# Designing a nanobody against a HicA family toxin

The target is a bacterial HicA family toxin from a type II toxin-antitoxin system.

Target sequence: MPAITPKKILKFLRRKGFYISRQSGSHMILHHEKDATKRVTIPIHNKDLKQGTLTSILKQAGIEKKEIFKRQ

Starting nanobody, numbered sequentially along the chain: QVQLVESGGGLVQAGGSLRLSCAASGRTSSIIRMGWFRQAPGKEREFVAAINLDLGSTYYADSVKGRFTISRDNAKNTVYLQMNSLKPEDTAVYYCAAESLYYNGDTLIYKTYWGQGTQVTVSS

The structures here are computed, and every effect on binding is a prediction drawn from them, not a measurement.

## The binder's CDR3 loop

Round 1. What are L108G and Y110T likely to do to binding?

Prediction: Likely diminish it, so the starting design remains the running best. Neither version has a dependable placement on the target, so contacts cannot explain why. Both changes remove bulky, water-avoiding side chains from CDR3, which may leave less surface to bury.

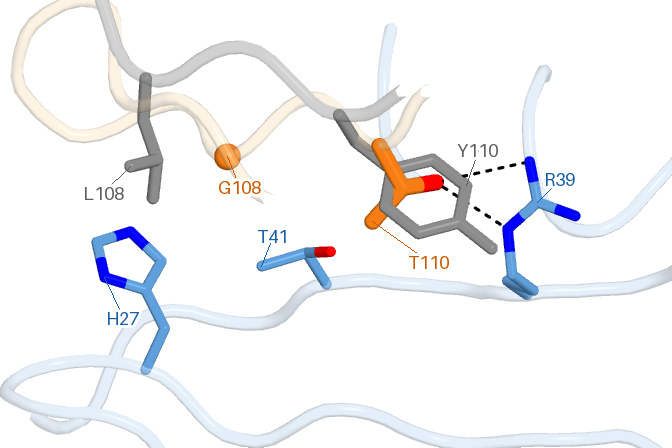
L108G and Y110T near target His27, Arg39 and Thr41, with the old binder overlaid on the new pose, old side chains gray, new ones orange and target residues blue. In every panel, a dashed line is a polar contact in that particular model; the text follows the consensus of the predictions, so the two can differ.

Round 2. Would a variant with L101F and L108N be preferred over the running best for engaging the target?

Prediction: No, the starting design should bind better. One CDR3 leucine becomes aromatic and another becomes polar, again without a trustworthy pose to interpret. Both variants so far give up binder Leu108, but neither tests that loss alone.

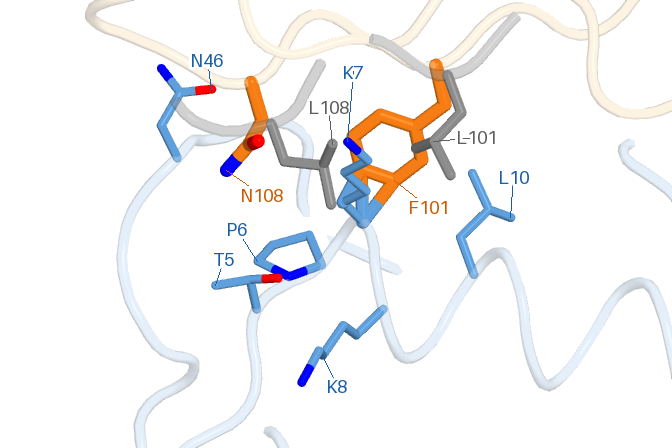
L101F and L108N, with the old binder overlaid on the new pose, near target Pro6, Lys7, Leu10 and Asn46.

Round 3. Does D106P compromise recognition of the target?

Prediction: No, modelled recognition improves, and this variant becomes the running best. The binder now takes a well-defined position, although its Pro106 makes no lasting contact with the target. Proline restricts the backbone, so in this sequence it may help indirectly by shaping CDR3.

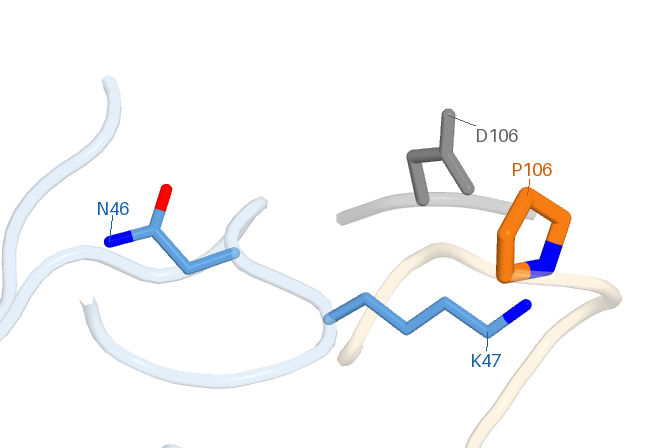
D106P beside target Asn46 and Lys47.

## Around target Arg14, Ile20 and Glu33

Round 4. Would D54E with P106D be a step backward for this binder?

Prediction: Yes, predicted binding worsens sharply. In the running best, Asp54 of CDR2 forms a salt bridge with Arg14 on a target helix. Glutamate keeps that charge, yet the variant has no reliable pose. Undoing the helpful proline is a plausible cause, though this round cannot separate the changes.

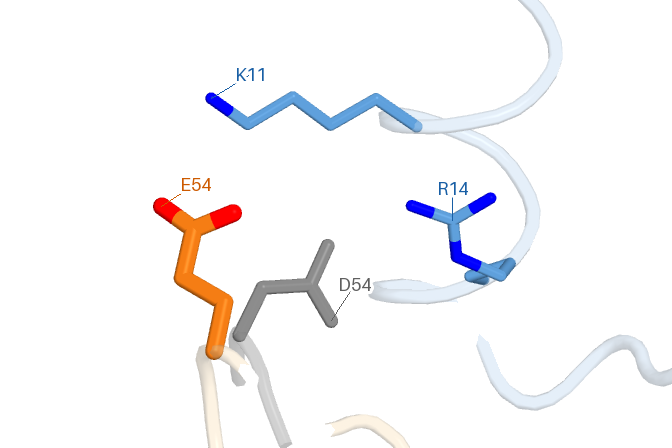
D54E beside target Lys11 and Arg14.

Round 5. Might a variant with N52D and Y110A be expected to bind more poorly?

Prediction: Yes, much poorer binding is expected. Binder Asn52 in CDR2 hydrogen-bonds to target Arg14, while binder Tyr110 rests against Ile20 and Met28 on the target's strands. After the changes, the placement is uncertain. Alanine cannot cover that hydrophobic patch as a ring can, which may contribute.

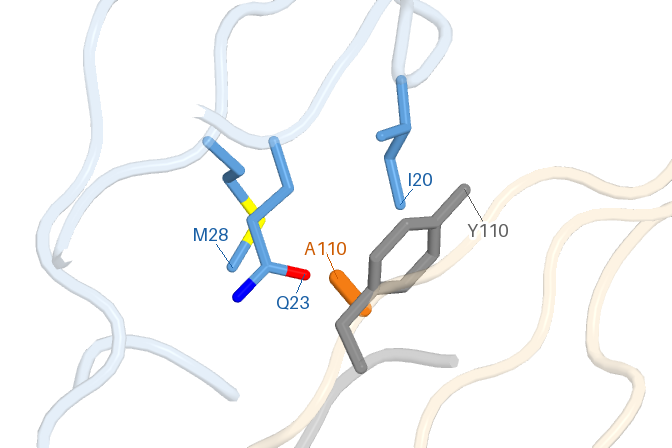
Y110A near target Ile20, Gln23 and Met28.

Round 6. What are N52D, D54E and I109T likely to do to binding?

Prediction: Likely next to nothing, and the running best stays. Binder Asp52 turns a hydrogen bond with target Arg14 into a salt bridge, and Glu54 keeps the existing bridge. In CDR3, Thr109 grazes target Gln23 and Met28, where isoleucine had no regular partner. Meanwhile, binder Ile32 loses a backbone hydrogen bond to target Arg14, and binder Arg33 leaves target Tyr19. Gains and losses may cancel.

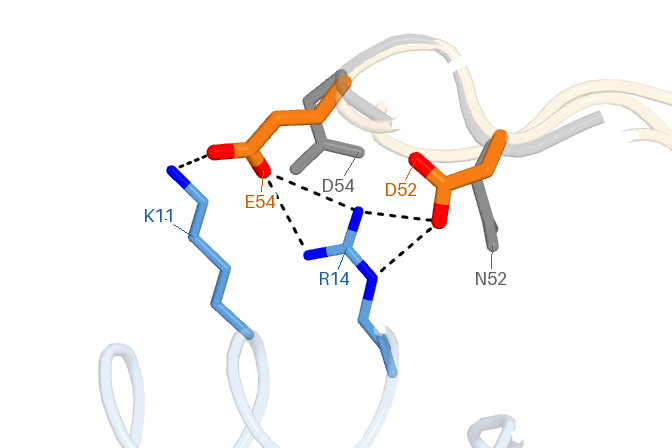
N52D and D54E beside target Lys11 and Arg14.

Round 7. Would a variant with Y59D and Y110P be preferred over the running best?

Prediction: No, the running best should bind far better. Its Tyr59 in CDR2 lies against target Glu33, and its Tyr110 covers target Ile20 and Met28. The variant finds no convincing pose. Aspartate could repel Glu33, while proline removes an aromatic ring and may distort CDR3.

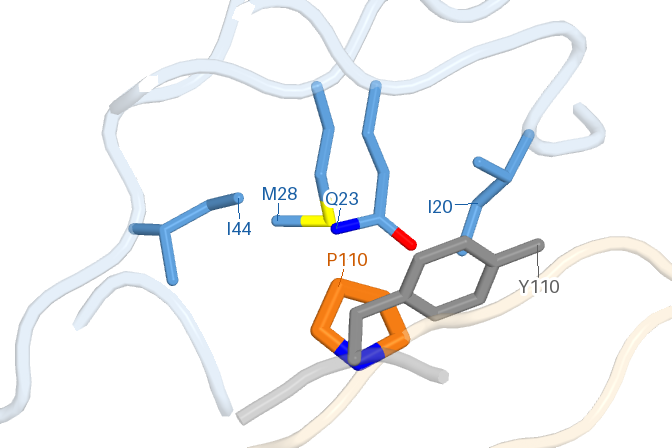
Y110P near target Ile20, Gln23, Met28 and Ile44.

Round 8. Do R33K and L55D compromise recognition of the target?

Prediction: Yes, modelled recognition is badly compromised. Arg33 in the binder's CDR1 touches target Tyr19 and pairs with target Glu33. Leu55 in CDR2 lies across target Lys11, Arg14 and Arg15. No clear pose survives the changes. Lysine may lack arginine's reach, and an acid at 55, however attractive its charge, may be a poor match for the long hydrocarbon stems of those basic residues.

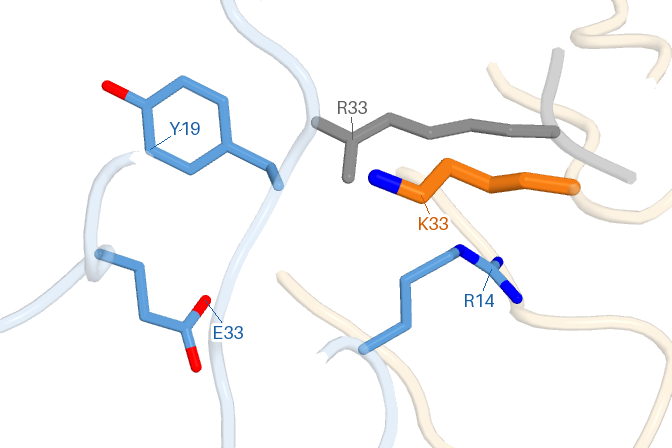
R33K near target Arg14, Tyr19 and Glu33.

Round 9. Would L101D with Y110L be a step backward?

Prediction: Yes, a large one for expected binding. Binder Leu101 meets target Leu10, and binder Tyr110 meets target Ile20 and Met28, but the variant cannot be placed reliably. Burying a charge against leucine is usually costly, and Leu110 may cover its patch less well. Either could be responsible.

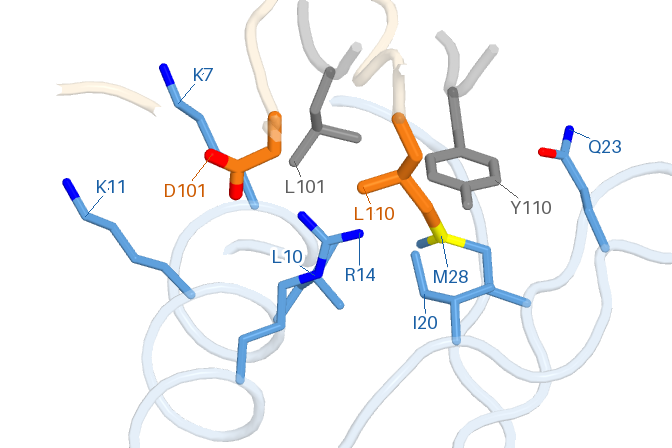
L101D and Y110L with target residues including Leu10, Ile20 and Met28.

Round 10. Might a variant with just N52D and D54E be expected to bind more poorly?

Prediction: No, it should bind better, and both changes are carried forward. Target Arg14 now makes salt bridges with both binder positions, where Asn52 offered a neutral hydrogen bond. That pairing seems to outweigh the loss of binder Ile32's backbone bond to Arg14 and binder Arg33's contacts with target Tyr19 and Glu33. Round 6 differs only by I109T, which therefore appears to erase the benefit.

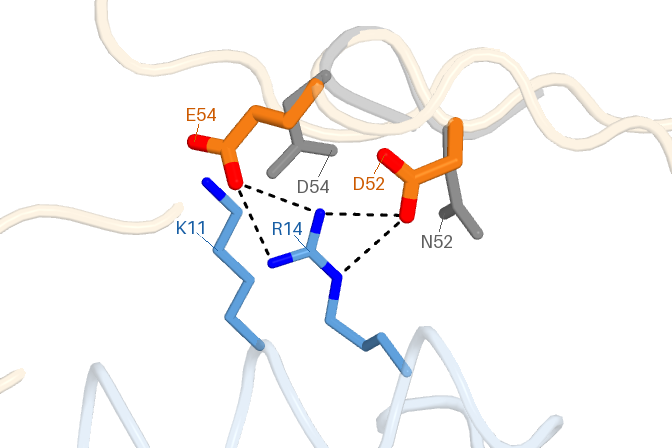
N52D and D54E with target Lys11 and Arg14.

## The target's basic helix and the loop around Asn46

Round 11. What are L55F, Y103L and T107R likely to do to binding?

Prediction: Likely enhance it, and all three join the running best. Binder Phe55 covers target Lys11, Arg14 and Arg15 as leucine did, perhaps more fully. In CDR3, Leu103 keeps tyrosine's packing against target Lys7 and Asn46 but gives up the hydrogen bond to Asn46. Binder Arg107 only brushes target Ile44 and His45, whereas threonine sat against Ile44.

Elsewhere, binder Arg33 regains target Tyr19 and Glu33, and binder Glu54 settles against target Lys11. Binder Leu101 and Tyr110 let go of target Met28, and Tyr110 loses a backbone hydrogen bond to target Gln23. No single change can take the credit.

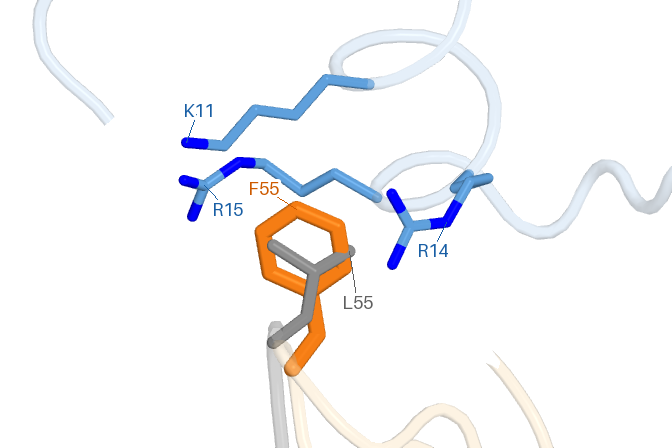
L55F against target Lys11, Arg14 and Arg15.

Round 12. Would the E54V variant be preferred for engaging the target?

Prediction: No, the running best is expected to bind far better. Its Glu54 lies against target Lys11 and forms salt bridges with both Lys11 and Arg14. With short, uncharged valine, the pose becomes uncertain. Because this change comes alone, it is good evidence that the charge pairing matters.

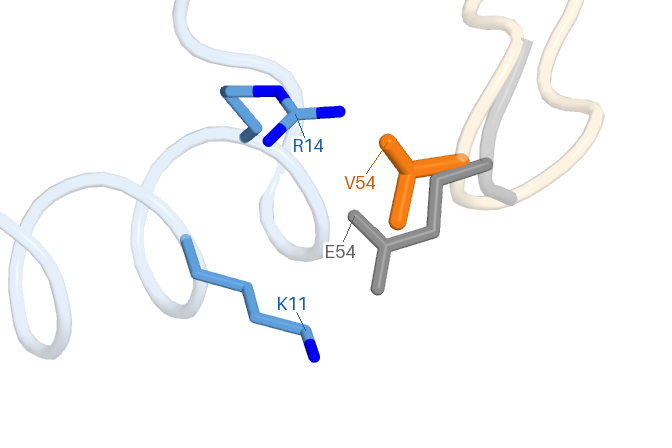
E54V overlaid on the earlier design's pose, beside target Lys11 and Arg14.

Round 13. Do P106D, Y110A and K111S compromise recognition?

Prediction: Yes, computed recognition suffers. Binder Pro106 by now touches target His45 and shares a backbone hydrogen bond with target Asn46. Aspartate keeps that bond and trades His45 for a salt bridge with target Lys47. Binder Ala110 still touches target Ile20 and adds a backbone hydrogen bond to target Gln23, while position 111 has no consistent partner either way.

Binder Leu101 and Arg107 also gain packing, against target Met28 and His45 respectively. These contacts do not explain the decline, though losing the bulk of Tyr110 might.

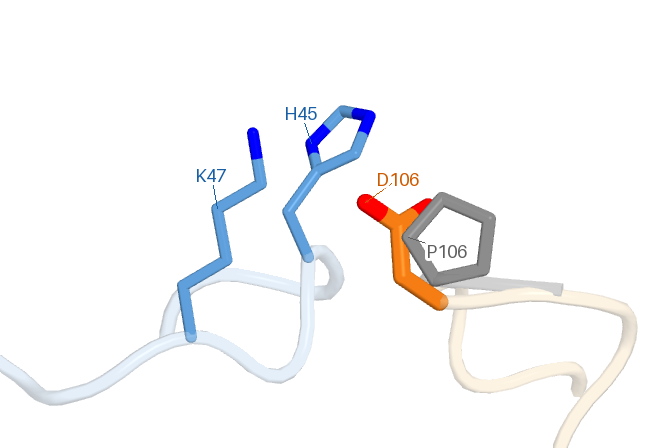
P106D beside target His45 and Lys47.

Round 14. Would E54F with R107F be a step backward?

Prediction: Yes, predicted binding falls steeply, and no firm pose remains. Binder Arg107 only skims target Ile44 and His45, whereas Glu54 holds salt bridges to target Lys11 and Arg14 that phenylalanine cannot make. Given round 12, the missing acid is the likelier cause.

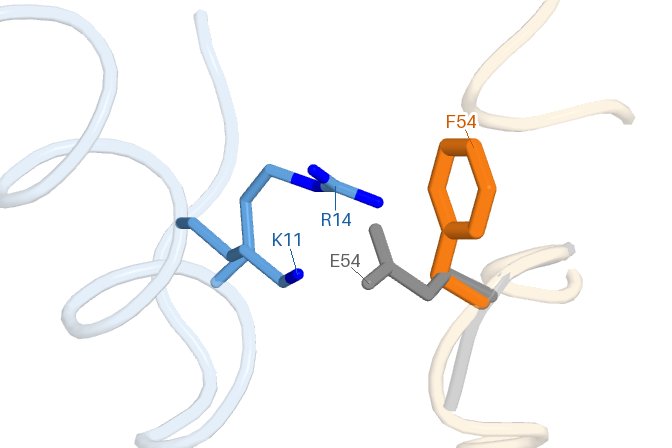
E54F overlaid on the earlier design's pose, beside target Lys11 and Arg14.

Round 15. Might a variant with I32E and F55Y be expected to bind more poorly?

Prediction: Yes, far poorer binding is expected. Ile32 in CDR1 leans on target Arg14, and binder Phe55 spans target Lys11, Arg14 and Arg15. The variant's placement is unresolved. Both changes add polar groups to nonpolar side chains, and stripping water from those groups may cost more than they return.

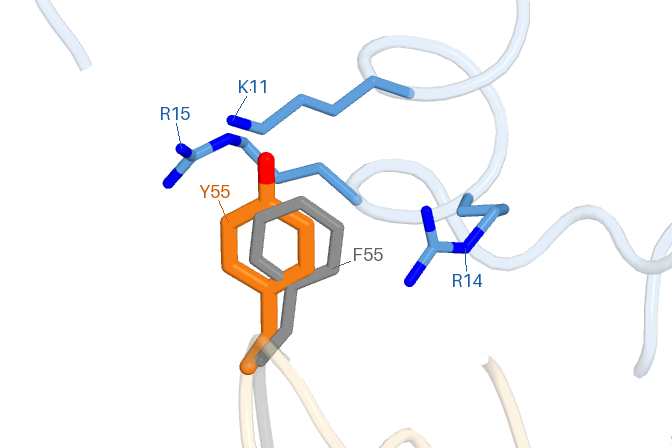
F55Y overlaid on the earlier design's pose, near target Lys11, Arg14 and Arg15.

Round 16. What are I32M and F55A likely to do to binding?

Prediction: Likely diminish it greatly. The same contacts with the target helix are at stake, and again no dependable pose emerges. Both replacements are nonpolar, so hydrophobic character alone seems insufficient. Alanine may be too small, or methionine too flexible.

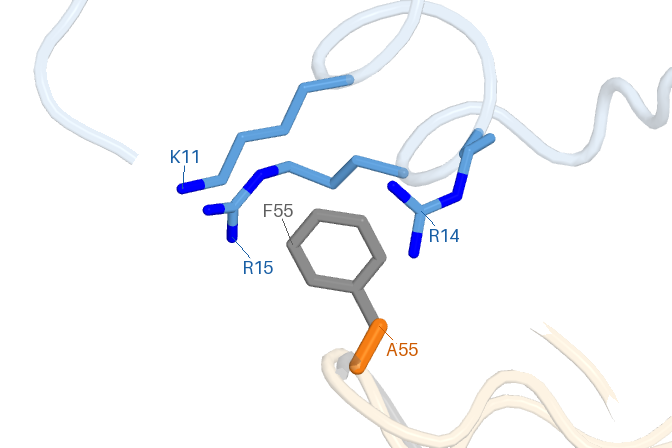
F55A overlaid on the earlier design's pose, near target Lys11, Arg14 and Arg15.

Round 17. Would the F55Q variant be preferred over the running best?

Prediction: No, the running best should bind much better. Glutamine replaces the ring lying across target Lys11, Arg14 and Arg15, and this alone unsettles the pose. Leucine and phenylalanine both fit at binder position 55, while variants carrying aspartate, tyrosine, alanine or glutamine fare badly. The site appears to favor bulk without a polar tip, although only glutamine is tested alone.

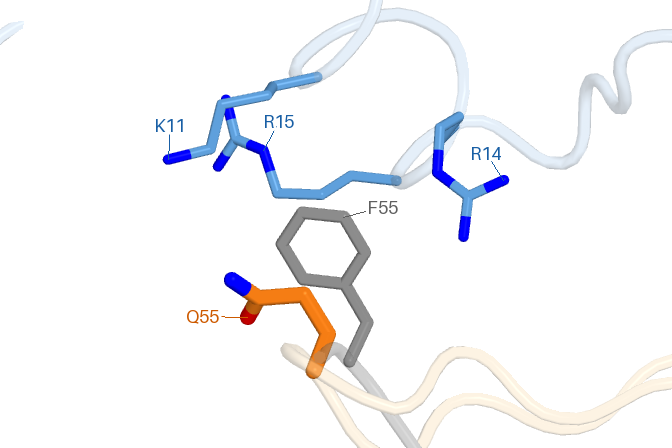
F55Q near target Lys11, Arg14 and Arg15.

Round 18. Do Y59Q and P106D compromise recognition of the target?

Prediction: No, modelled recognition improves, and both are kept. Binder Gln59 retains tyrosine's contact with target Glu33 and adds packing and a hydrogen bond with target Tyr19. Binder Asp106 loses proline's contact with target His45 but preserves the backbone bond to Asn46. Binder Arg33 loses its salt bridge to target Glu33, and binder Glu54 its packing against target Lys11.

The new grip on Tyr19 may explain the gain, but it is not tested separately. Proline at 106, helpful early on, is evidently dispensable in this setting.

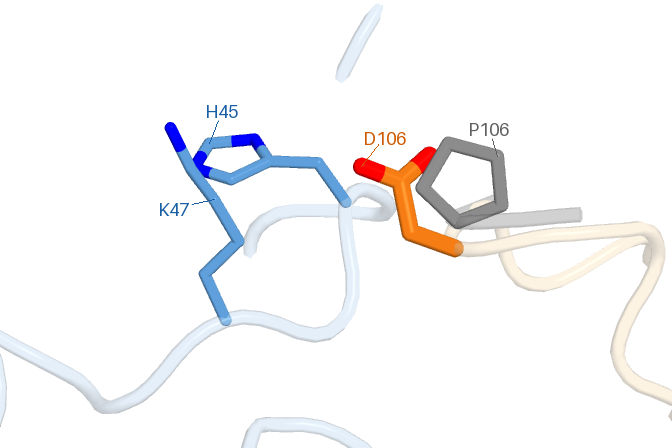
P106D near target His45 and Lys47.

## The whole interface

The best design overall comes from round 18. It differs from the start by N52D, D54E, L55F, Y59Q, Y103L and T107R, and is predicted to bind far better, through a confidently modelled interface.

Final sequence: QVQLVESGGGLVQAGGSLRLSCAASGRTSSIIRMGWFRQAPGKEREFVAAIDLEFGSTQYADSVKGRFTISRDNAKNTVYLQMNSLKPEDTAVYYCAAESLYLNGDRLIYKTYWGQGTQVTVSS

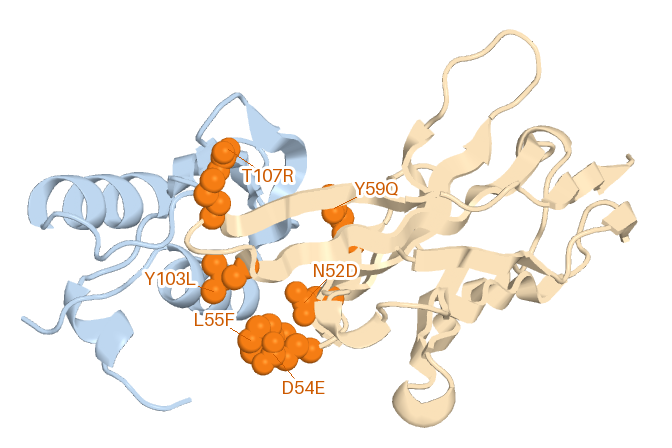
The final complex, with the target pale blue, the binder pale orange and side chains that differ from the start as orange spheres.

The predictions favor a binder that meets the target's basic helix with both charge and nonpolar surface. Binder Asp52 and Glu54 pair with target Arg14, and Glu54 also reaches Lys11. Beside them, a large hydrophobic residue such as Phe55 covers target Lys11, Arg14 and Arg15, with binder Ile32 also against Arg14. Nearby, polar side chains fit: binder Gln59 and Ser57 hydrogen-bond to target Tyr19 and Glu33 respectively, and binder Arg33 rests on Tyr19.

In CDR3, the predictions favor hydrophobic side chains. Leu101 meets target Leu10 and Ile20, Leu103 meets target Lys7 and Asn46, and Tyr110 covers target Ile20. Leu108 nestles among target Pro6, Lys7, Met28 and Ile44, while the backbone at binder positions 106 and 108 bonds to that of target Asn46 and Ile44.

The clearest things to avoid are removing the acid at 54 and making 55 polar. Threonine at 109 also appears unfavorable. Every variant replacing binder Ile32, Arg33, Leu101, Leu108 or Tyr110 is predicted to bind worse, so the models favor keeping them, with the caution that none is changed alone.